# Side-chain swaps in a minibinder against a toxin

The target was a toxin with this sequence: MNSSFRITPRAASDLRDIAGYTLMTWGRKQRDDYLRELDKRFNWLAENPTRGKPREDIREGYRSYSQGSHVIFYLVRDTCIDIIGVLHQRMDVLSYFDESDQ

The starting minibinder had this sequence: SVMKDIKKIQSYMEQAKEILDKAAAKGAYEFAEELMKKWMALAFDLLALKQEAKRAGDLESVADDVKALKKKVKKELKELKKAAKKEEAAQ

In silico complex, binder last:
Amino acid sequence: MNSSFRITPRAASDLRDIAGYTLMTWGRKQRDDYLRELDKRFNWLAENPTRGKPREDIREGYRSYSQGSHVIFYLVRDTCIDIIGVLHQRMDVLSYFDESDQ
Amino acid sequence: SVMKDIKKIQSYMEQAKEILDKAAAKGAYEFAEELMKKWMALAFDLLALKQEAKRAGDLESVADDVKALKKKVKKELKELKKAAKKEEAAQ
């Protein structure tokens, strides 16, 4: 049963970019609130790993779930989930994951 | 031009931020917080378009989308100004 999450280096970079942009444009409170909602969703997905949409169009085992302006991508592991990307909803998903394979 | 439209959207967002910051400073926290979420989403939309144009190496590739976003942001600012005036009167 999955009850926790891990964040890959790429997903951590995505979160850092989101945090920096929100801080610069809207301030500390808005950054903290947005990241807090993402963290709540990560925990919820870890407890409910099948509630995300299967994304085998990208790669076997990938799932996604929309949160705010972003889409969370994750993989289900034996005892946790791996958050593998946090992409803006307009972003080209296939390009994003294709570049990381190189 | 697309750059002119982008700068106009940024100007609208600055006006919205000022309005919402003033509302929060006067104690209208729920009003400001709810609308700030909408405006952050608009800001993310603009950022995504700028990034798309950069990857394409072509600012004109997003011209129609930027124009549409400018129209939406202008409408939202008009609605925000109306809502803020009503909220201030209630305070």

Every structure and outcome described here was predicted by computer, and none was measured in the lab.

## The faces toward target Ser69 and Trp26

The first variant changed binder alanine 41 to glutamine, in helix 2, and gave a predicted loss against the starting design. Both side chains only grazed target Ser69. A like-charge pairing of binder Glu33 with target Asp33 disappeared, which would normally help, so the contacts did not explain the loss. The starting sequence remained the working design, the basis for each new variant and comparison until something improved on it.

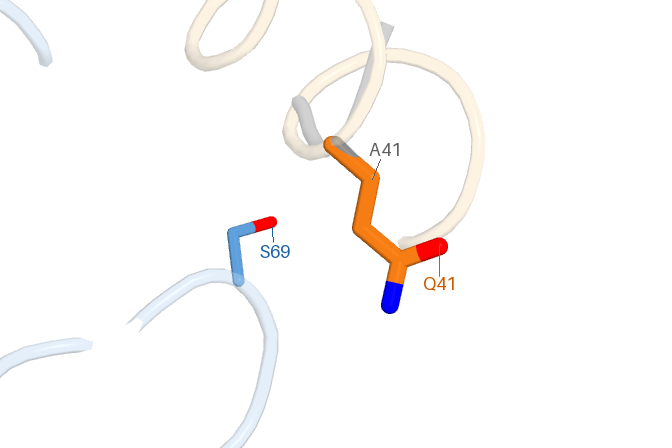
Alanine 41 to glutamine beside target Ser69, with the old side chain in gray, the new one in orange and the target in blue. In every panel, a dashed line is a polar contact in that particular model; the text follows the consensus of the predictions, so the two can differ.

Swapping lysine 8 to glutamate, in binder helix 1, left the prediction essentially unchanged. Neither residue kept a steady contact with the target, which probably explained why reversing the charge mattered so little. Lys8 stayed.

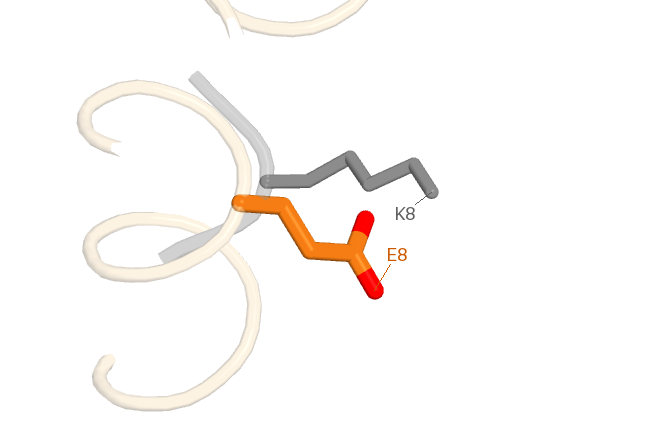
Lysine 8 to glutamate, with no target residue near enough to draw.

Further along that helix, lysine 17 to tyrosine caused a large predicted loss. Lys17 had rested against target Trp26, whereas the variant could not be placed reliably on the target. Lysine's flexible carbon chain can lie along an indole ring, and a rigid tyrosine may have fitted that space poorly.

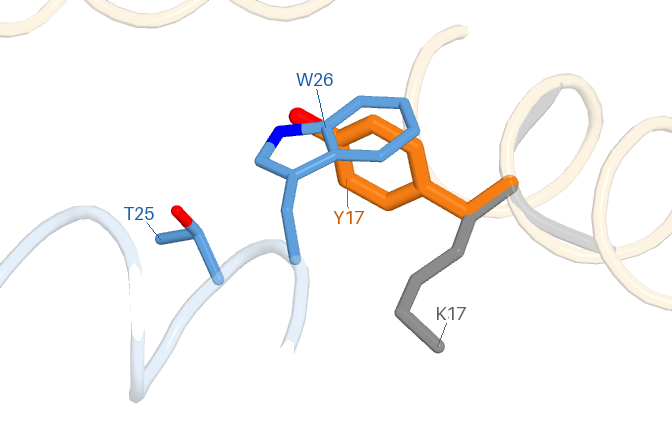
Lysine 17 to tyrosine, laid onto the earlier design's pose near target Thr25 and Trp26.

Changing methionine 13 to tyrosine, a turn away, brought a predicted gain. Met13 had only brushed target Trp26, but Tyr13 packed against it, and binder Ala43 picked up a contact with the same tryptophan. The broad ring likely enclosed the indole more fully. Tyr13 entered the working design.

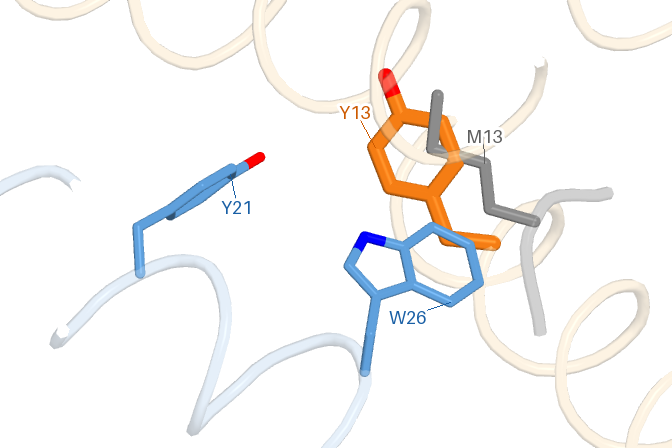
Methionine 13 to tyrosine with target Tyr21 and Trp26.

## Along binder helix 2 and its neighbors

A double swap in helix 2, glutamine 51 to histidine and arginine 55 to histidine, produced a large predicted loss. Position 51 kept its faint contact with target Asp17 but lost the one with Met91. Position 55 went from skimming target Met91, Tyr96 and Glu99 to packing against Glu99 alone. Mostly neutral histidine may have suited this acidic area less well than arginine, though neither swap was tested separately.

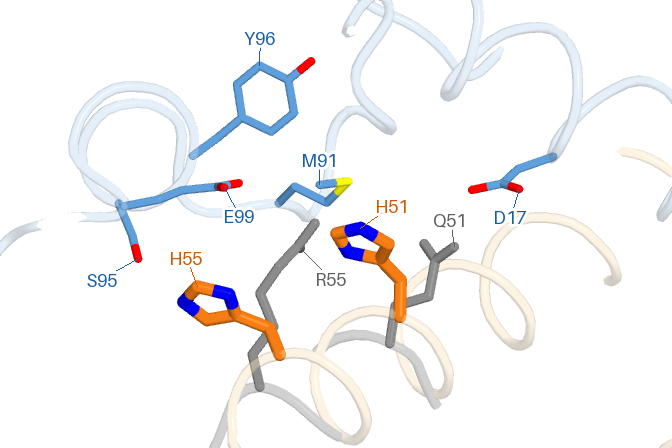
Glutamine 51 to histidine and arginine 55 to histidine with target Asp17, Met91, Tyr96 and Glu99.

Alanine 41 to glycine together with phenylalanine 44 to valine led to a large predicted loss. Binder Phe44 had nestled among target Ile18, Tyr21, Thr22, Tyr34, Ser69 and His70, while Ala41 hardly reached Ser69. The variant had no dependable binding pose. Valine probably left much of that pocket empty, but glycine could also have loosened the helix.

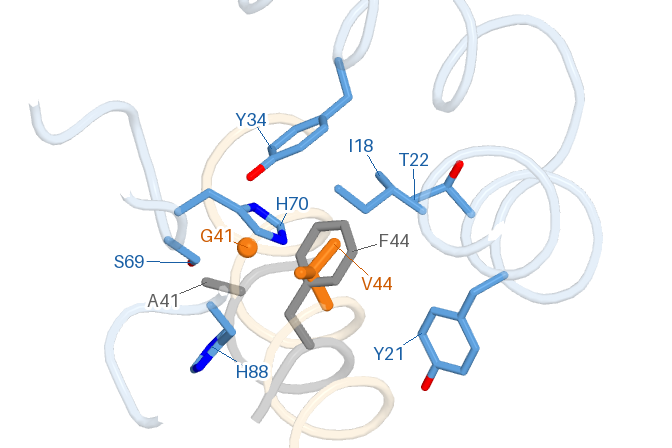
Alanine 41 to glycine and phenylalanine 44 to valine among target Ile18, Tyr21, Thr22, Tyr34, Ser69 and His70.

Pairing lysine 17 to tryptophan with glutamate 52 to glutamine gave a large predicted loss. Binder Lys17 had lain against target Trp26, and binder Glu52, in helix 2, had formed a salt bridge with target Arg90. The new complex was too uncertain to interpret. Extra bulk at 17, the missing charge at 52, or both could have been responsible.

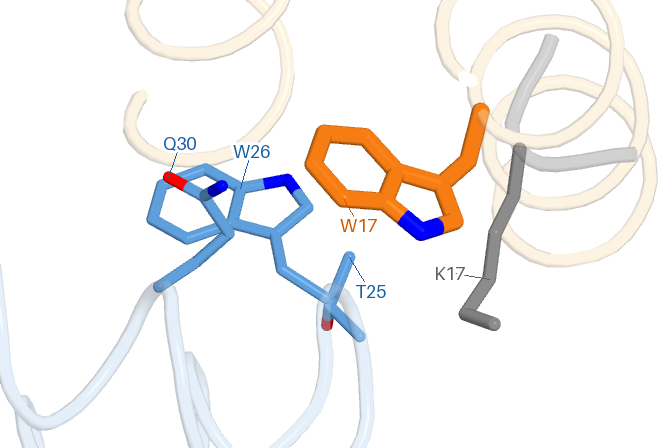
Lysine 17 to tryptophan near target Thr25, Trp26 and Gln30.

The next variant combined methionine 40 to leucine with alanine 48 to asparagine, and the predicted loss was large. In the working design, Met40 had fitted among target Thr22, Trp26, Gln30 and Tyr34, and Ala48 had sat against target His88 and Arg90. No convincing pose emerged afterward. Branched leucine may have been unable to follow methionine's path, although the polar asparagine could not be ruled out.

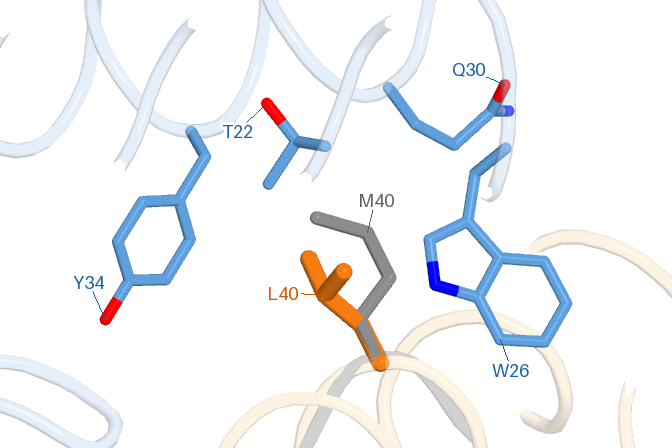
Methionine 40 to leucine, laid onto the earlier design's pose among target Thr22, Trp26, Gln30 and Tyr34.

On its own, methionine 40 to tyrosine resulted in a large predicted loss. The binder's placement became uncertain, so no new contacts could be read. The space between target Trp26 and Tyr34 seemed better suited to a slender, flexible chain than to a stiff ring.

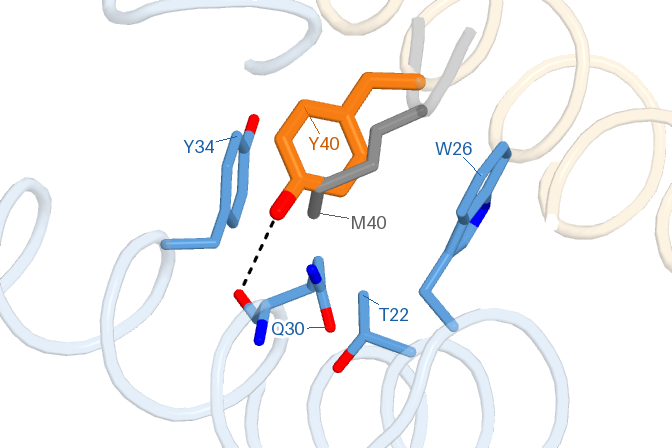
Methionine 40 to tyrosine with target Thr22, Trp26, Gln30 and Tyr34.

Two turns along, leucine 47 to arginine came out as a predicted loss. Leu47 had packed against target Tyr21, and arginine kept that contact while also reaching target Asp17. No salt bridge appeared, so the swap may have brought a charge into the interface without properly pairing it.

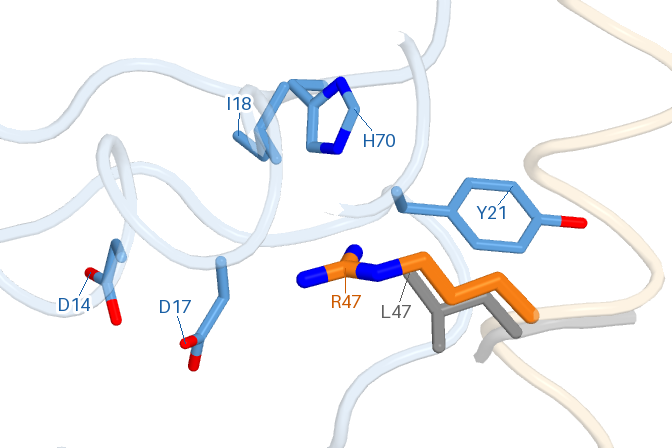
Leucine 47 to arginine near target Asp14, Asp17, Ile18, Tyr21 and His70.

Leucine 47 to phenylalanine also gave a predicted loss. Like arginine, the ring retained target Tyr21 and added target Asp17. Two chemically different residues had now reached further and fared worse, suggesting that leucine's smaller size suited the site.

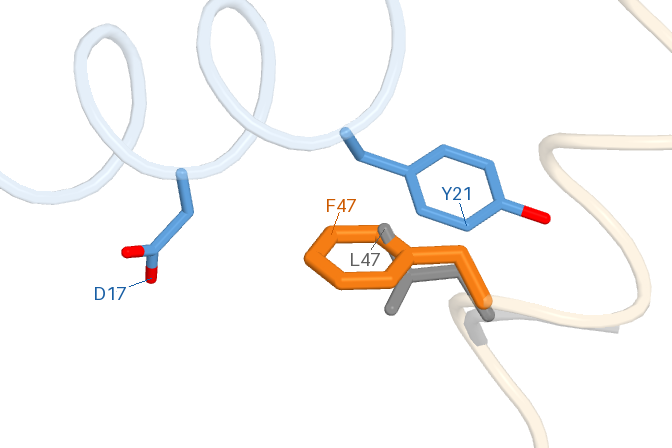
Leucine 47 to phenylalanine with target Asp17 and Tyr21.

With alanine 43 to glutamate and glutamine 51 to arginine, the binder suffered a large predicted loss. Ala43 had made a backbone hydrogen bond to target Tyr21 and packed against both Tyr21 and Trp26, while Gln51 had lightly touched target Asp17 and Met91. The variant found no reliable position on the target. Forcing a carboxylate between two aromatic rings was a plausible cause, but the arginine's share remained unknown.

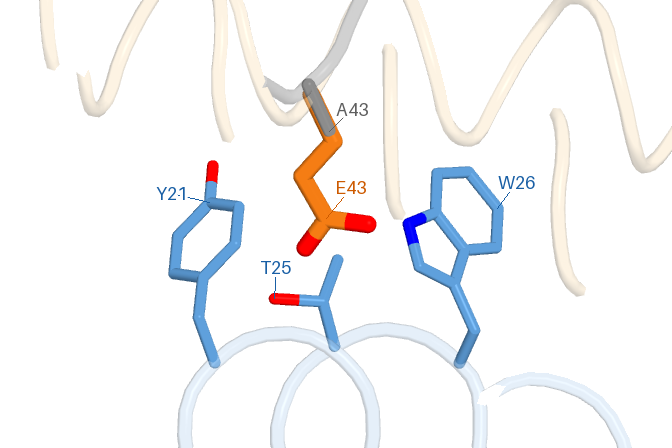
Alanine 43 to glutamate, laid onto the earlier design's pose beside target Tyr21, Thr25 and Trp26.

Swapping binder methionine 40 to tryptophan gave a predicted loss, milder than with tyrosine. Trp40 hydrogen-bonded to target Gln30 and leaned on Asp33 and Tyr34, but it gave up methionine's contacts with target Thr22 and Trp26. The new bond apparently did not repay the lost packing. Since the bigger ring did less harm, size alone could not account for this position.

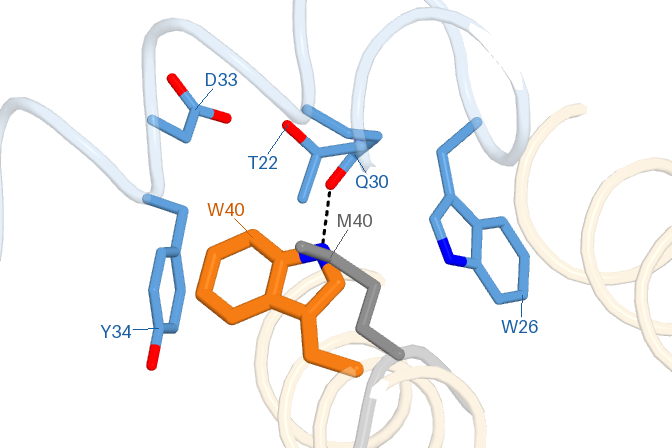
Methionine 40 to tryptophan with target Thr22, Trp26, Gln30, Asp33 and Tyr34.

Lysine 17 to isoleucine plus arginine 55 to tryptophan ended in a large predicted loss. Binder Lys17 had contacted target Trp26, and binder Arg55 had just reached target Met91, Tyr96 and Glu99. Each swap replaced a flexible, positive side chain with a stiffer, hydrophobic one, but the pose was too doubtful to show which mattered. The working design still differed from the start only by Tyr13.

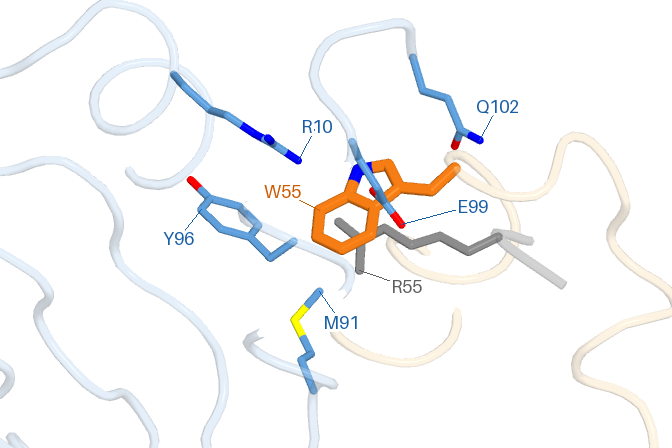
Arginine 55 to tryptophan near target Arg10, Met91, Tyr96, Glu99 and Gln102.

## Beside the rings of target Tyr21 and Trp26

Changing binder alanine 43 to serine delivered a large predicted gain. Serine preserved the backbone hydrogen bond to target Tyr21 and the packing against Tyr21 and Trp26, and it added a hydrogen bond to Trp26. Its hydroxyl was presumably small enough to partner the indole NH without crowding either ring. Further along helix 2, binder Gln51 gained a hydrogen bond to target Asp17 and closer contact with target Met91. Ser43 joined the working design.

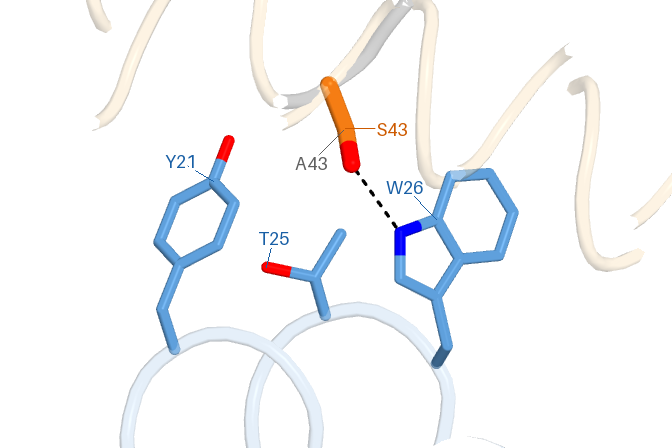
Alanine 43 to serine with target Tyr21, Thr25 and Trp26.

In helix 1, alanine 16 to glycine caused a large predicted loss. Alanine's faint contact with target Trp26 vanished, and binder Gln51 no longer packed against target Met91. Those changes seemed small for such an effect. Glycine's poor helix propensity, or lost support for neighboring side chains, may have contributed.

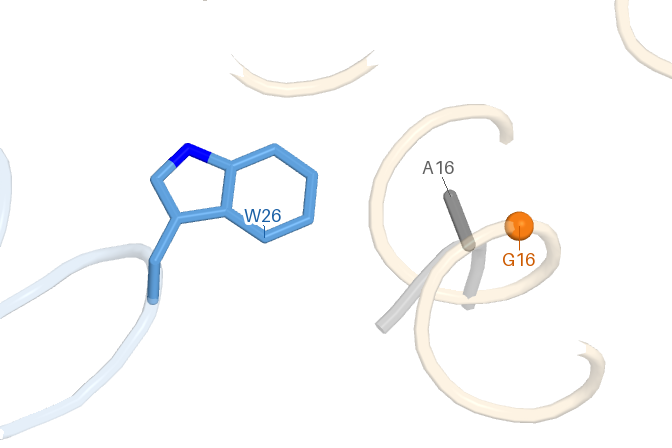
Alanine 16 to glycine beside target Trp26.

## The edges near target Ser69, Arg90 and Thr25

Binder alanine 41 to glutamate made no appreciable difference to the prediction. Where alanine had scarcely met target Ser69, glutamate hydrogen-bonded to its side chain and backbone and packed against target Tyr34. Binder Phe44, Asp45 and Ala48 also gained contacts with target His88, Arg90 and Met91, respectively. However, binder Tyr13 lost its packing with target Thr25, and binder Glu52 lost its salt bridge to Arg90. These changes may have cancelled out, and Ala41 was retained.

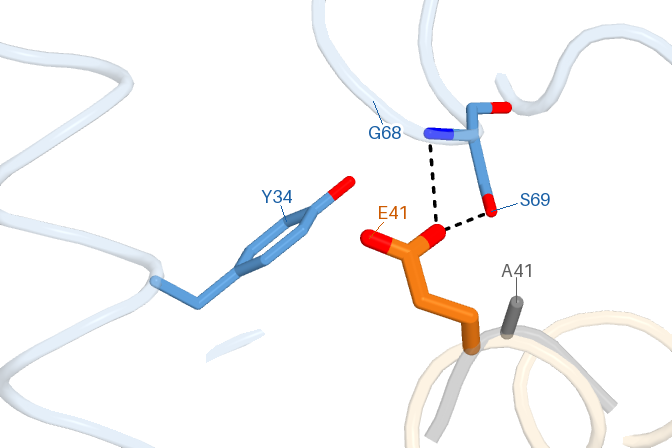
Alanine 41 to glutamate with target Tyr34, Gly68 and Ser69.

Alanine 48 to tyrosine, in the same helix, was predicted to be roughly neutral. The ring kept alanine's contacts with target His88 and Arg90 and extended to Met91. Meanwhile, binder Gln51 lost its packing with Met91, and binder Glu52 and Asp65 lost their salt bridges to Arg90. The site seemed to accept bulk at the expense of neighboring interactions, and the swap was not carried forward.

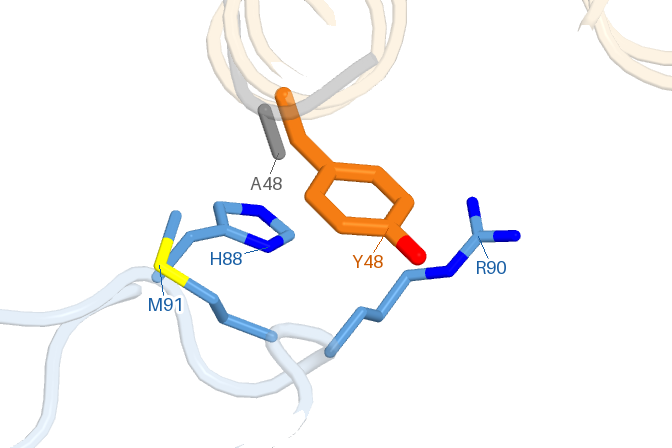
Alanine 48 to tyrosine with target His88, Arg90 and Met91.

Combining tyrosine 13 to phenylalanine with aspartate 45 to glutamate yielded a predicted gain. Binder Phe13 lay against target Thr25 and Trp26 as tyrosine had, so that packing did not require the hydroxyl. Binder Glu45, like the shorter aspartate, only skimmed target His88 and Arg90, while binder Ala48 gained a contact with target Met91. The contacts did not reveal which swap helped, and both were kept.

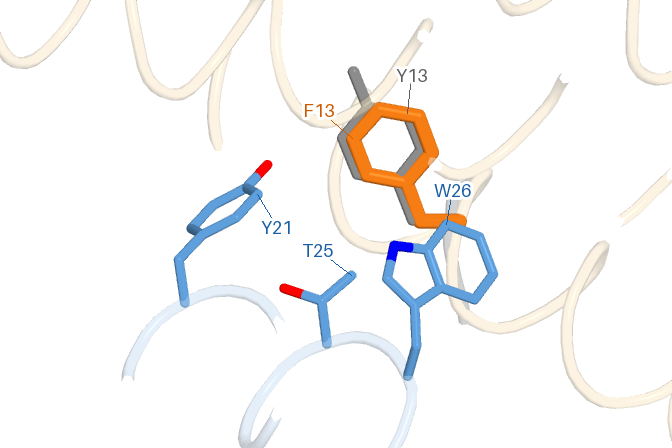
Tyrosine 13 to phenylalanine with target Tyr21, Thr25 and Trp26.

## The whole interface

The best design overall carried Phe13, Ser43 and Glu45. It showed a large predicted gain over the start, with a confidently modelled interface.

Its sequence was: SVMKDIKKIQSYFEQAKEILDKAAAKGAYEFAEELMKKWMALSFELLALKQEAKRAGDLESVADDVKALKKKVKKELKELKKAAKKEEAAQ

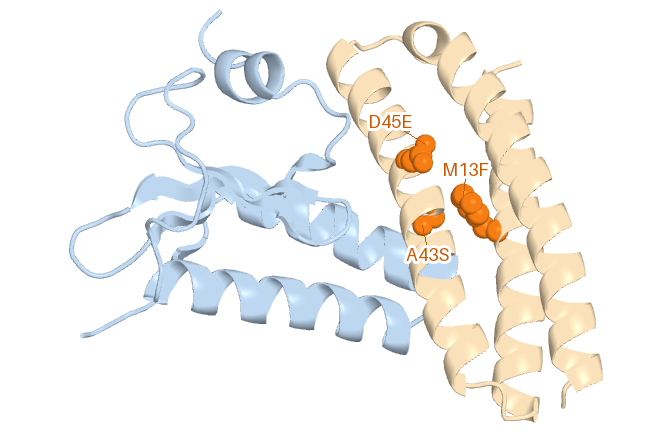
The final complex, with the target in pale blue, the binder in pale orange and the side chains that differ from the start as orange spheres.

The predictions favored a binder that closely surrounded target Trp26. That meant an aromatic ring at binder position 13, flexible Lys17 and Met40, and packing from Met36 and Trp39, which were never varied. At position 43 they favored serine, small enough to sit against target Tyr21 and Trp26 while hydrogen-bonding to the tryptophan.

Along helix 2, the favored design placed Phe44 in the pocket lined by target Ile18, Tyr21 and Tyr34, and Leu47 against Tyr21. Polar residues completed the modelled interface: binder Gln51 paired with target Asp17, binder Arg55 with target Glu99, and binder Asp65, from helix 3, with target Arg90. The case for Phe44, Gln51 and Arg55 rested on contacts and double swaps, and that for Asp65 on contacts alone.

The predictions argued against tyrosine at binder position 17, tyrosine or tryptophan at 40, larger side chains at 47, glycine at 16 and glutamine at 41. Added contacts at 41 and 48 brought no net benefit when others were lost. Overall, they favored modest changes that improved the fit around target Trp26 while preserving the surrounding packing.